# Minibinder mutations against a MazG-like protein

The target is an NTP pyrophosphohydrolase MazG-like domain-containing protein from a Chlorobiota bacterium.

Target sequence: MVDEAKELIDTIHGKGTDIQDAFRAYQDTHFIKRTPEFFCLELCGEAGELANLEKKLWKGKDIPLEDVESEIADVYIALHNYANARGISLEKVVREKLAKIEQKRSKHQQDGTIY

Starting binder sequence: GLSVANFSSDKAYKKAQDLADFFQDILENAEELGVDEVDLSMSRLILKQLNFVMKYIEKYPEPELDDEVKRKILKFIDNAEDNKDDILEERRRR

Modelled complex:
Amino acid sequence: MVDEAKELIDTIHGKGTDIQDAFRAYQDTHFIKRTPEFFCLELCGEAGELANLEKKLWKGKDIPLEDVESEIADVYIALHNYANARGISLEKVVREKLAKIEQKRSKHQQDGTIY
Amino acid sequence: GLSVANFSSDKAYKKAQDLADFFQDILENAEELGVDEVDLSMSRLILKQLNFVMKYIEKYPEPELDDEVKRKILKFIDNAEDNKDDILEERRRR
């Protein structure tokens, strides 16, 4: 495992859980209870809006950075609310996935292929 | 068009289905139609989103759909409609 991958995985440790717990507390205290399907609908919708902005940029339209910033924030928020509704630890699953990604990347480097 | 005020599950489902049929046709006939790779990628995404919306409507019939859920569903439909119009406009310019 390269130093940058280890440092990323170690940096996430403990920090992802604090953010996710704060989202849960805010959502549980001040908003009506919603199903995981509701937050999945929101997550997919906001990701779709981000994709639409990128399509417009690809096609040469002048899109204000503020619009992109707004959509990425909405994606981030919806992701945390969905994970909380499903009881998924984002920190745990991301750290595990990053380890697998690095393993695959390292194997490609060993084999002289691109990942 | 369809709005929160005149929303019905049957209308929303029908619109999503018609749009899904359009994007499915784009994907099946992409080479013949000359659709570029960006529009194909968006079409794949939108088709998956429309299928999800239709399943959501099937699972949560209208008495359980509050105005916020209706707005979210309509956002998918409106986005799909806008992308369909963009594809059709680009083909006219050829």

All structures here are modeled, and every effect on binding is a prediction drawn from them, not a measurement.

## Step 1: S8T

The predicted effect of S8T is neutral for binding. Neither serine nor threonine makes steady contact with the target from this binder loop. Elsewhere, binder Tyr60 lets go of target Glu37 while binder Asp39 and Lys75 gain salt bridges. The starting design remains the running best.

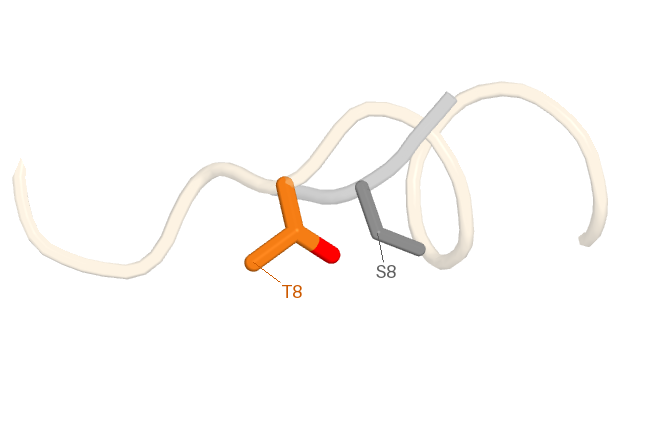
S8T, with no target residue near enough to draw; close-ups show the old side chain in gray, the new one in orange and target residues in blue. The close-ups each come from a single predicted structure, whose polar contacts are dashed; the text follows the consensus of the predictions, so the two can differ.

## Step 2: N79H

The N79H change is predicted to hurt binding, and it is dropped. In binder helix 3, Asn79 only grazes target Glu49 and Asn52. Histidine packs against both and against Gly48, and hydrogen-bonds to the Gly48 backbone. These added contacts do not explain the decline, though the ring may fit poorly so close to the target helix.

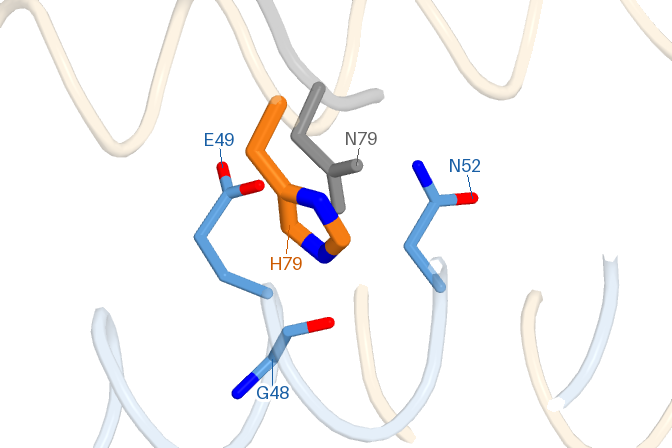
N79H beside target Gly48, Glu49 and Asn52.

## Step 3: Y56W

Y56W leaves the modeled binder no more or less sticky toward the target. Tryptophan packs against target Glu37 and Leu41 from binder helix 2, just as tyrosine does, suggesting that either aromatic ring can cover this patch. The running best keeps Tyr56.

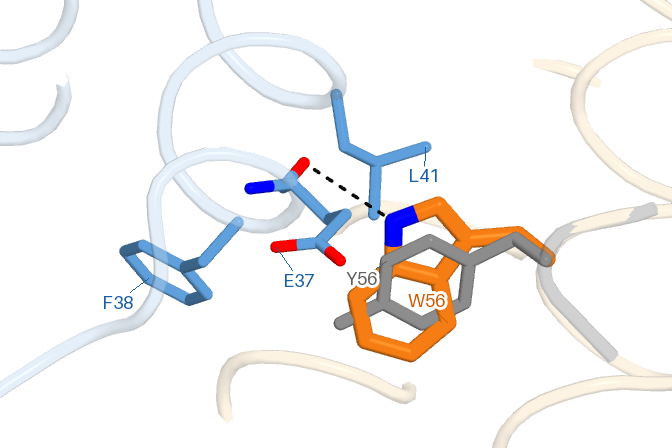
Y56W beside target Glu37, Phe38 and Leu41.

## Step 4: I46H/Q49H/F76V

The predicted effect of I46H/Q49H/F76V is strongly favorable, and this design becomes the running best. In binder helix 2, Ile46 has no steady contact, whereas His46 hydrogen-bonds to target Asn52. His49 keeps the glutamine's hydrogen bond to the target Cys44 backbone and also packs against that residue.

In helix 3, Phe76 lies across target Leu41, Cys44 and Gly45, while Val76 reaches only Cys44. Binder Lys75 now packs against target Gly45 and Glu46, so the smaller neighbor may let the helices settle together. This step alone cannot divide the credit among the mutations.

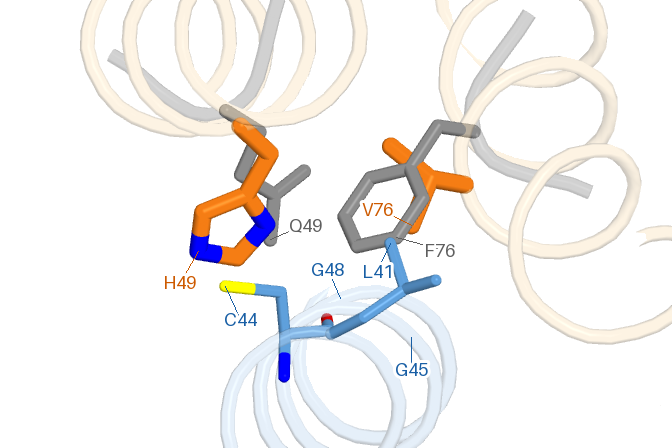
F76V and Q49H beside target Leu41, Cys44, Gly45 and Gly48.

## Step 5: D36Y/H49S/D86E

The D36Y/H49S/D86E change is expected to hurt binding, and it is not kept. Binder loop residue Asp36 forms a salt bridge with target Lys59, whereas tyrosine finds no steady partner. Ser49 still touches target Cys44 but loses the backbone hydrogen bond. In binder helix 3, the longer Glu86 trades target Lys56 for Lys59 and Lys61. The losses at 36 and 49 are plausible causes, but neither is isolated.

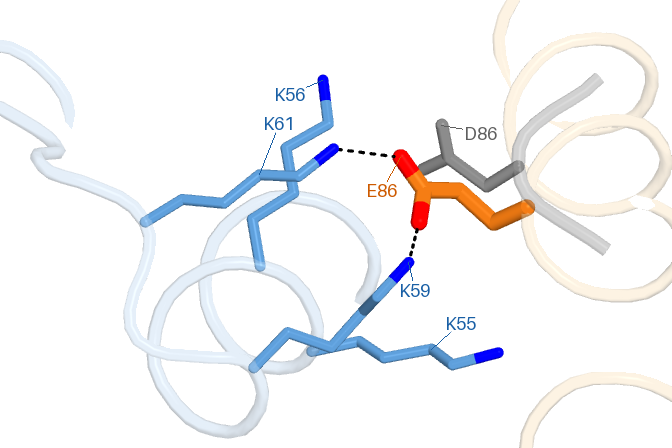
D86E beside target Lys55, Lys56, Lys59 and Lys61.

## Step 6: L65Q

L65Q renders the modeled binder stickier toward the target and joins the running best. Neither leucine nor glutamine makes steady target contact from this loop. However, binder Tyr56 gains packing against target Phe38, and binder Tyr60 against target Thr35 and Glu37. The benefit therefore looks indirect: a polar residue may favor a loop shape that seats these tyrosines better.

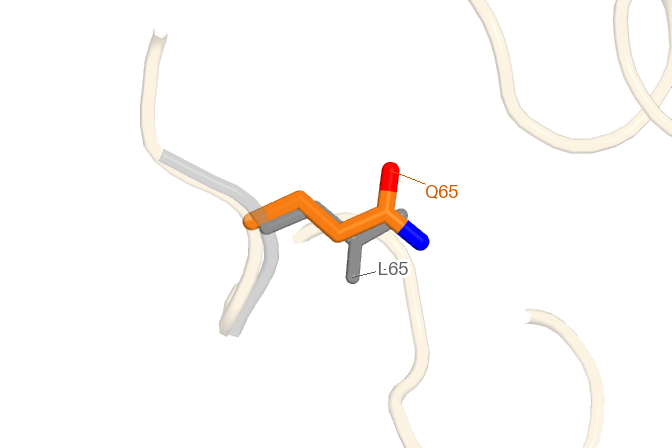
L65Q, with no target residue close enough to draw.

## Step 7: H49Q

The predicted effect of H49Q is strongly unfavorable, so His49 stays. Both side chains pack against target Cys44 and hydrogen-bond to its backbone, so the local contacts do not explain the gap. Farther off, binder Tyr56 loses target Phe38 and binder Tyr60 loses target Thr35. The rigid ring may hold helix 2 in place better than a flexible amide. This reversal suggests that His49 contributes to the gain in step 4.

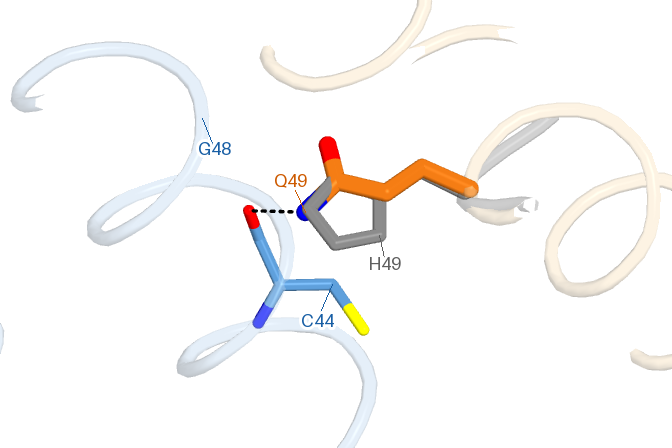
H49Q beside target Cys44 and Gly48.

## Step 8: L27I/V38A/P63L

The L27I/V38A/P63L change hurts predicted binding and is set aside. Binder positions 27, in helix 1, and 63, in a loop, have no steady target contact before or after. In helix 2, Ala38 still meets target Trp58, though with less nonpolar surface than valine offers. Binder Met42, Tyr56 and Tyr60 each lose some packing. The smaller side chain or a change in the binder's own shape could be responsible.

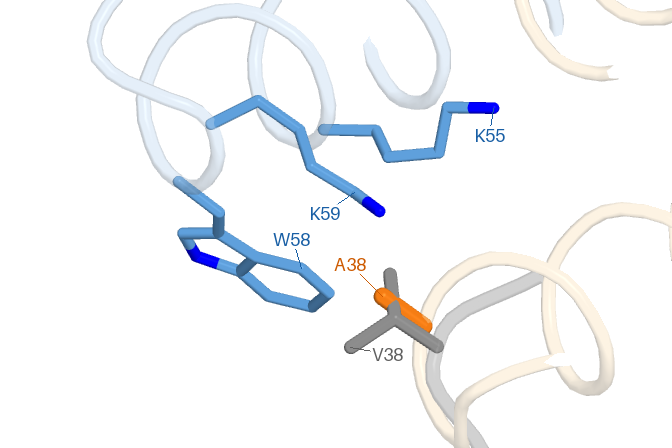
V38A beside target Lys55, Trp58 and Lys59.

## Step 9: D66Y

D66Y makes the binder far less sticky in the model, so Asp66 is retained. This loop aspartate forms a salt bridge with target Arg34, which the uncharged tyrosine merely brushes. Binder Tyr60 also loses its hold on target Thr35 and Glu37. Since Tyr60 lets go of Glu37 in neutral steps too, the missing charge pair is the likelier cause.

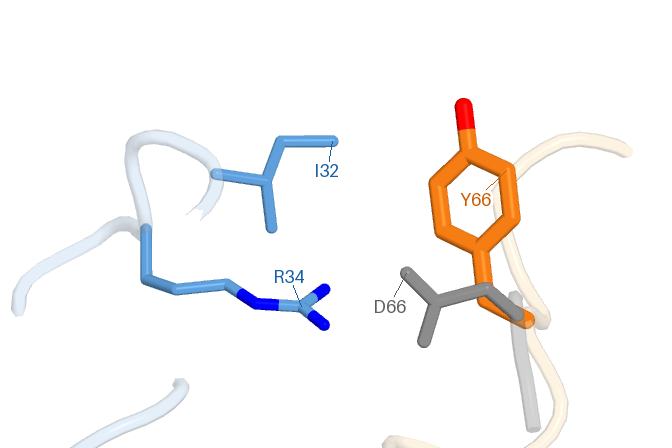
D66Y beside target Ile32 and Arg34.

## Step 10: M42V/H46L/H49Q

For M42V/H46L/H49Q, the predicted effect is unfavorable, and the running best is unchanged. In binder helix 2, Met42 spans target Ala51, Asn52 and Lys55, but the shorter valine reaches only Lys55. Leu46 cannot supply histidine's hydrogen bond to target Asn52, while Gln49 keeps the contacts with target Cys44. H49Q is costly alone and could account for the decline, leaving the effect of Leu46 uncertain.

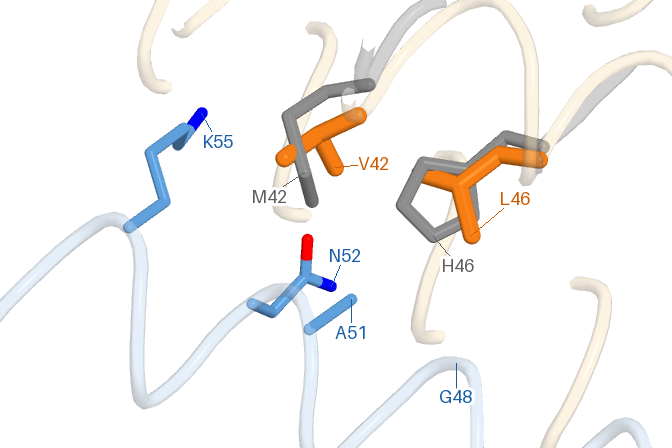
M42V and H46L beside target Gly48, Ala51, Asn52 and Lys55.

## Step 11: M42V

The M42V change alone is predicted to be neutral for binding. Valine again gives up target Ala51 and Asn52, but binder Val38 picks up target Lys55 and binder His46 picks up target Gly48, perhaps compensating. This points to the histidine replacements as the source of the loss in step 10. Met42 stays in the running best.

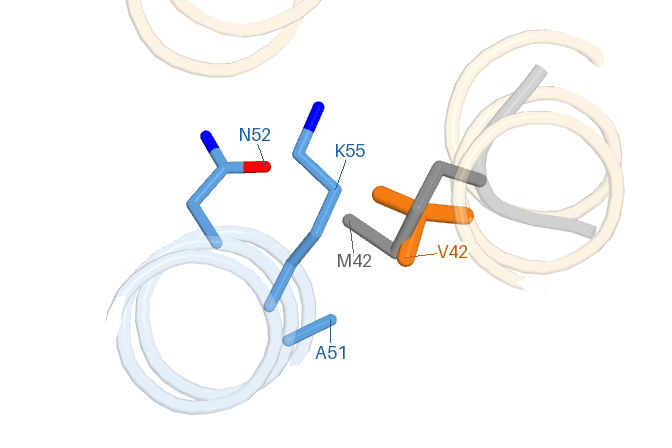
M42V beside target Ala51, Asn52 and Lys55.

## Step 12: H46R

H46R renders the modeled binder much less sticky and is discarded. Arginine keeps the hydrogen bond to target Asn52 and adds one to the target Gly48 backbone, so its own bonds do not explain the result. Binder Met42, Tyr56 and Lys75 each lose some packing. A long, positive side chain may crowd the helices or sit poorly near the target's lysines.

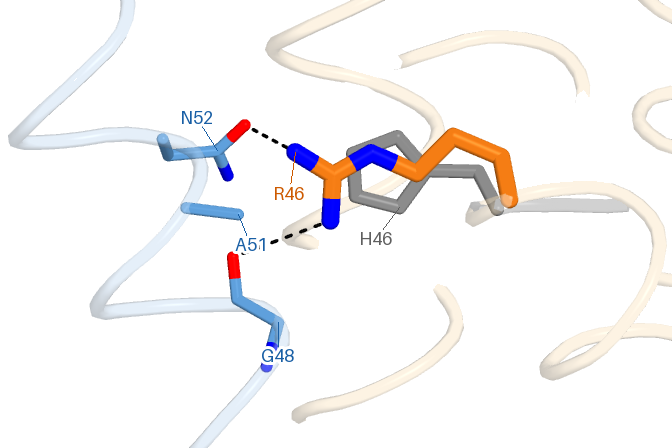
H46R beside target Gly48, Ala51 and Asn52.

## Step 13: D82R

The computed effect of D82R is unfavorable for binding, so Asp82 stays. From binder helix 3, the aspartate pairs with target Lys56. Arginine only skims target Glu49 and Asn52, and the salt bridge from binder Asp86 to Lys56 also disappears. Reversing the charge probably disrupts an acidic patch that complements this lysine.

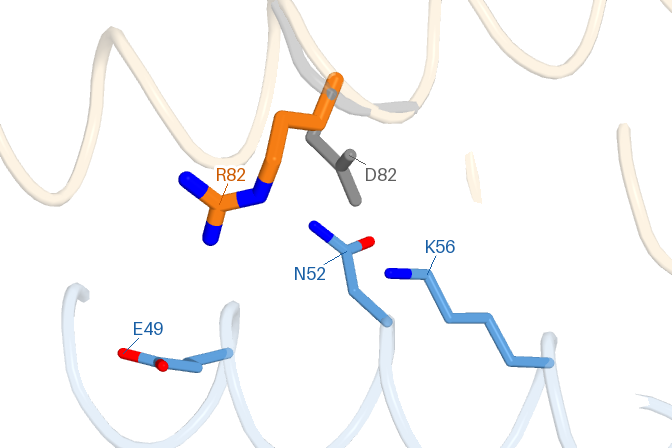
D82R beside target Glu49, Asn52 and Lys56.

## Step 14: V38E/L45S/D86Y

The V38E/L45S/D86Y change is predicted to hurt binding badly and is not carried forward. Glu38 still packs against target Trp58 but puts a charge against its ring. In binder helix 2, Ser45 loses leucine's light touch on target Gly48 and Ala51. Tyr86 rests against target Lys55 and Lys59 but gives up aspartate's salt bridges to Lys56 and Lys61. Binder Asp36 and Met42 also lose contacts. Lost charge pairing and poorer nonpolar packing may both contribute.

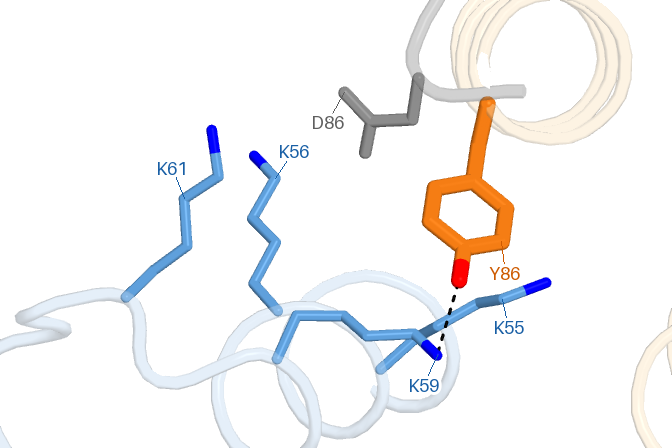
D86Y beside target Lys55, Lys56, Lys59 and Lys61.

## Step 15: E68L/D82S/N83K

E68L/D82S/N83K leaves the modeled binder far less sticky, and the running best stands. All lie in binder helix 3. Leu68 packs against target Phe38 as glutamate does. Ser82 loses the salt bridge to target Lys56, and Lys83 replaces asparagine's hydrogen bond to target Lys55 with a nearby like charge. Electrostatic mismatch is the likely explanation, consistent with D82R, although no single mutation can be blamed.

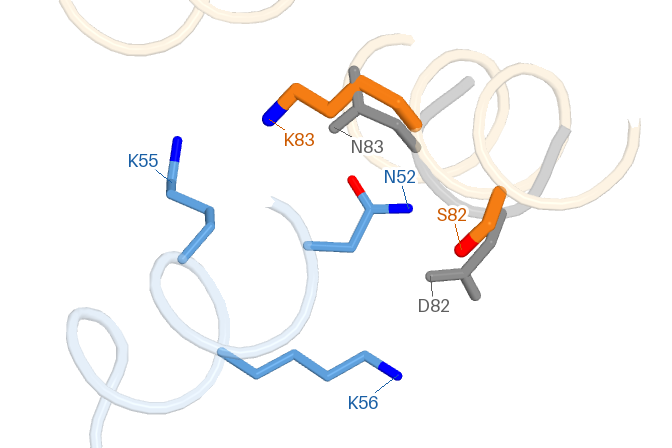
N83K and D82S beside target Asn52, Lys55 and Lys56.

## Step 16: F52Y

The predicted effect of F52Y is neutral. In binder helix 2, tyrosine preserves phenylalanine's packing against target Cys40 and Leu41 and adds a hydrogen bond to the target Glu37 backbone. That bond may only repay the cost of taking the hydroxyl out of water. The running best keeps Phe52.

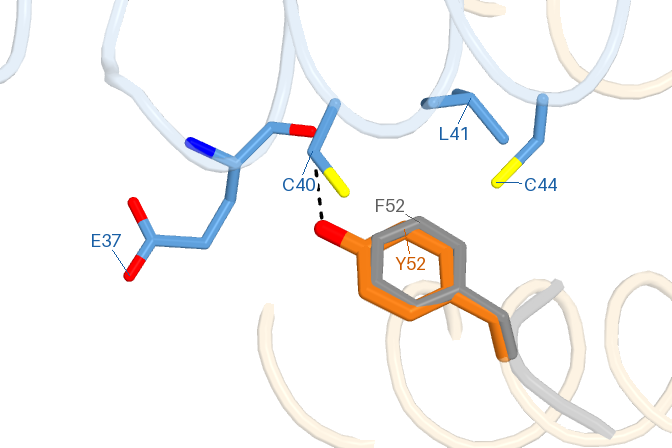
F52Y beside target Glu37, Cys40, Leu41 and Cys44.

## Step 17: D39Q/N79H/D86Y

The D39Q/N79H/D86Y change is expected to hurt binding severely, and it is dropped. In binder helix 2, Gln39 loses aspartate's salt bridge to target Lys55, and Tyr86 again exchanges salt bridges for packing. In the running best, binder Asn79 already packs against target Gly48 and Glu49 and hydrogen-bonds to Gly45 and Asn52. His79 adds bonds to Glu49, but binder His46 loses its bond to target Asn52. Removing acids probably compounds the cost that N79H shows alone.

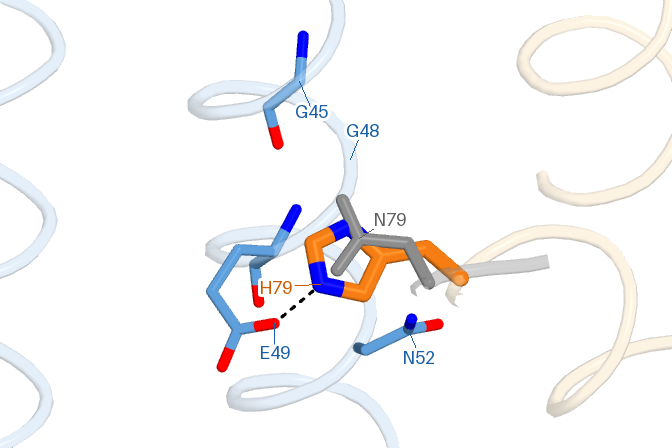
N79H beside target Gly45, Gly48, Glu49 and Asn52.

## Step 18: Y56V

Y56V makes the binder much less sticky in the model, so Tyr56 stays. The tyrosine covers target Glu37, Phe38 and Leu41, whereas valine scarcely reaches Leu41. Binder Tyr60 also loses target Thr35. Given that tryptophan is tolerated in step 3, this position appears to need a large side chain, probably an aromatic one.

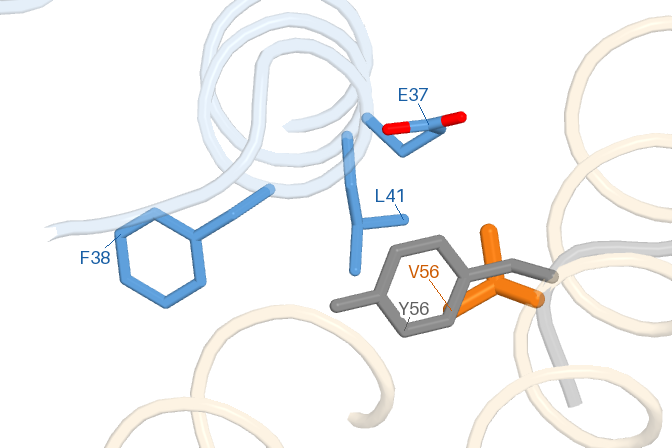
Y56V beside target Glu37, Phe38 and Leu41.

## The final design

The best design overall comes from step 6 and carries I46H/Q49H/L65Q/F76V. It is predicted to bind far better than the starting design, and its interface is modeled with confidence.

Final binder sequence: GLSVANFSSDKAYKKAQDLADFFQDILENAEELGVDEVDLSMSRLHLKHLNFVMKYIEKYPEPEQDDEVKRKILKVIDNAEDNKDDILEERRRR

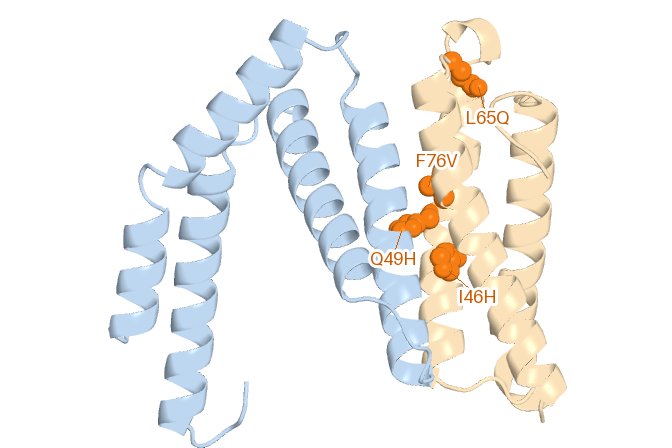
The whole final complex, with the target in pale blue, the binder in pale orange and side chains that differ from the start as orange spheres.

## What this target wants from a binder

The predictions favor binder helices 2 and 3 lying along the target helix that runs from Glu37 to Lys59. Around target Phe38, Cys40 and Leu41, they favor aromatic packing: phenylalanine or tyrosine at binder position 52, and tyrosine or tryptophan at 56. Nearby, binder Asp66 should keep its pairing with target Arg34, and the non-contacting position 65 does better with glutamine than leucine.

In the middle, the models prefer binder His49 against target Cys44, His46 against target Asn52, and Asn79 along target Gly45 to Asn52. Val76 belongs to the favored combination but is never tested alone. Position 42 accepts methionine or valine.

Target Lys55, Lys56, Lys59 and Lys61 are best met by acids, namely binder Asp36, Asp39, Asp82, Asp86 and Glu90, with a neutral Asn83 among them. Only Asp82 is tested individually. Binder Lys59, Lys72 and Lys75 pair with target glutamates, though none is varied.

The predictions argue against positive charge near the target's lysines, removing paired acids, shrinking position 56, and placing arginine at 46, glutamine at 49 or histidine at 79. An extra hydrogen bond is not enough to justify a mutation, since those from Arg46, Tyr52 and His79 bring no predicted gain.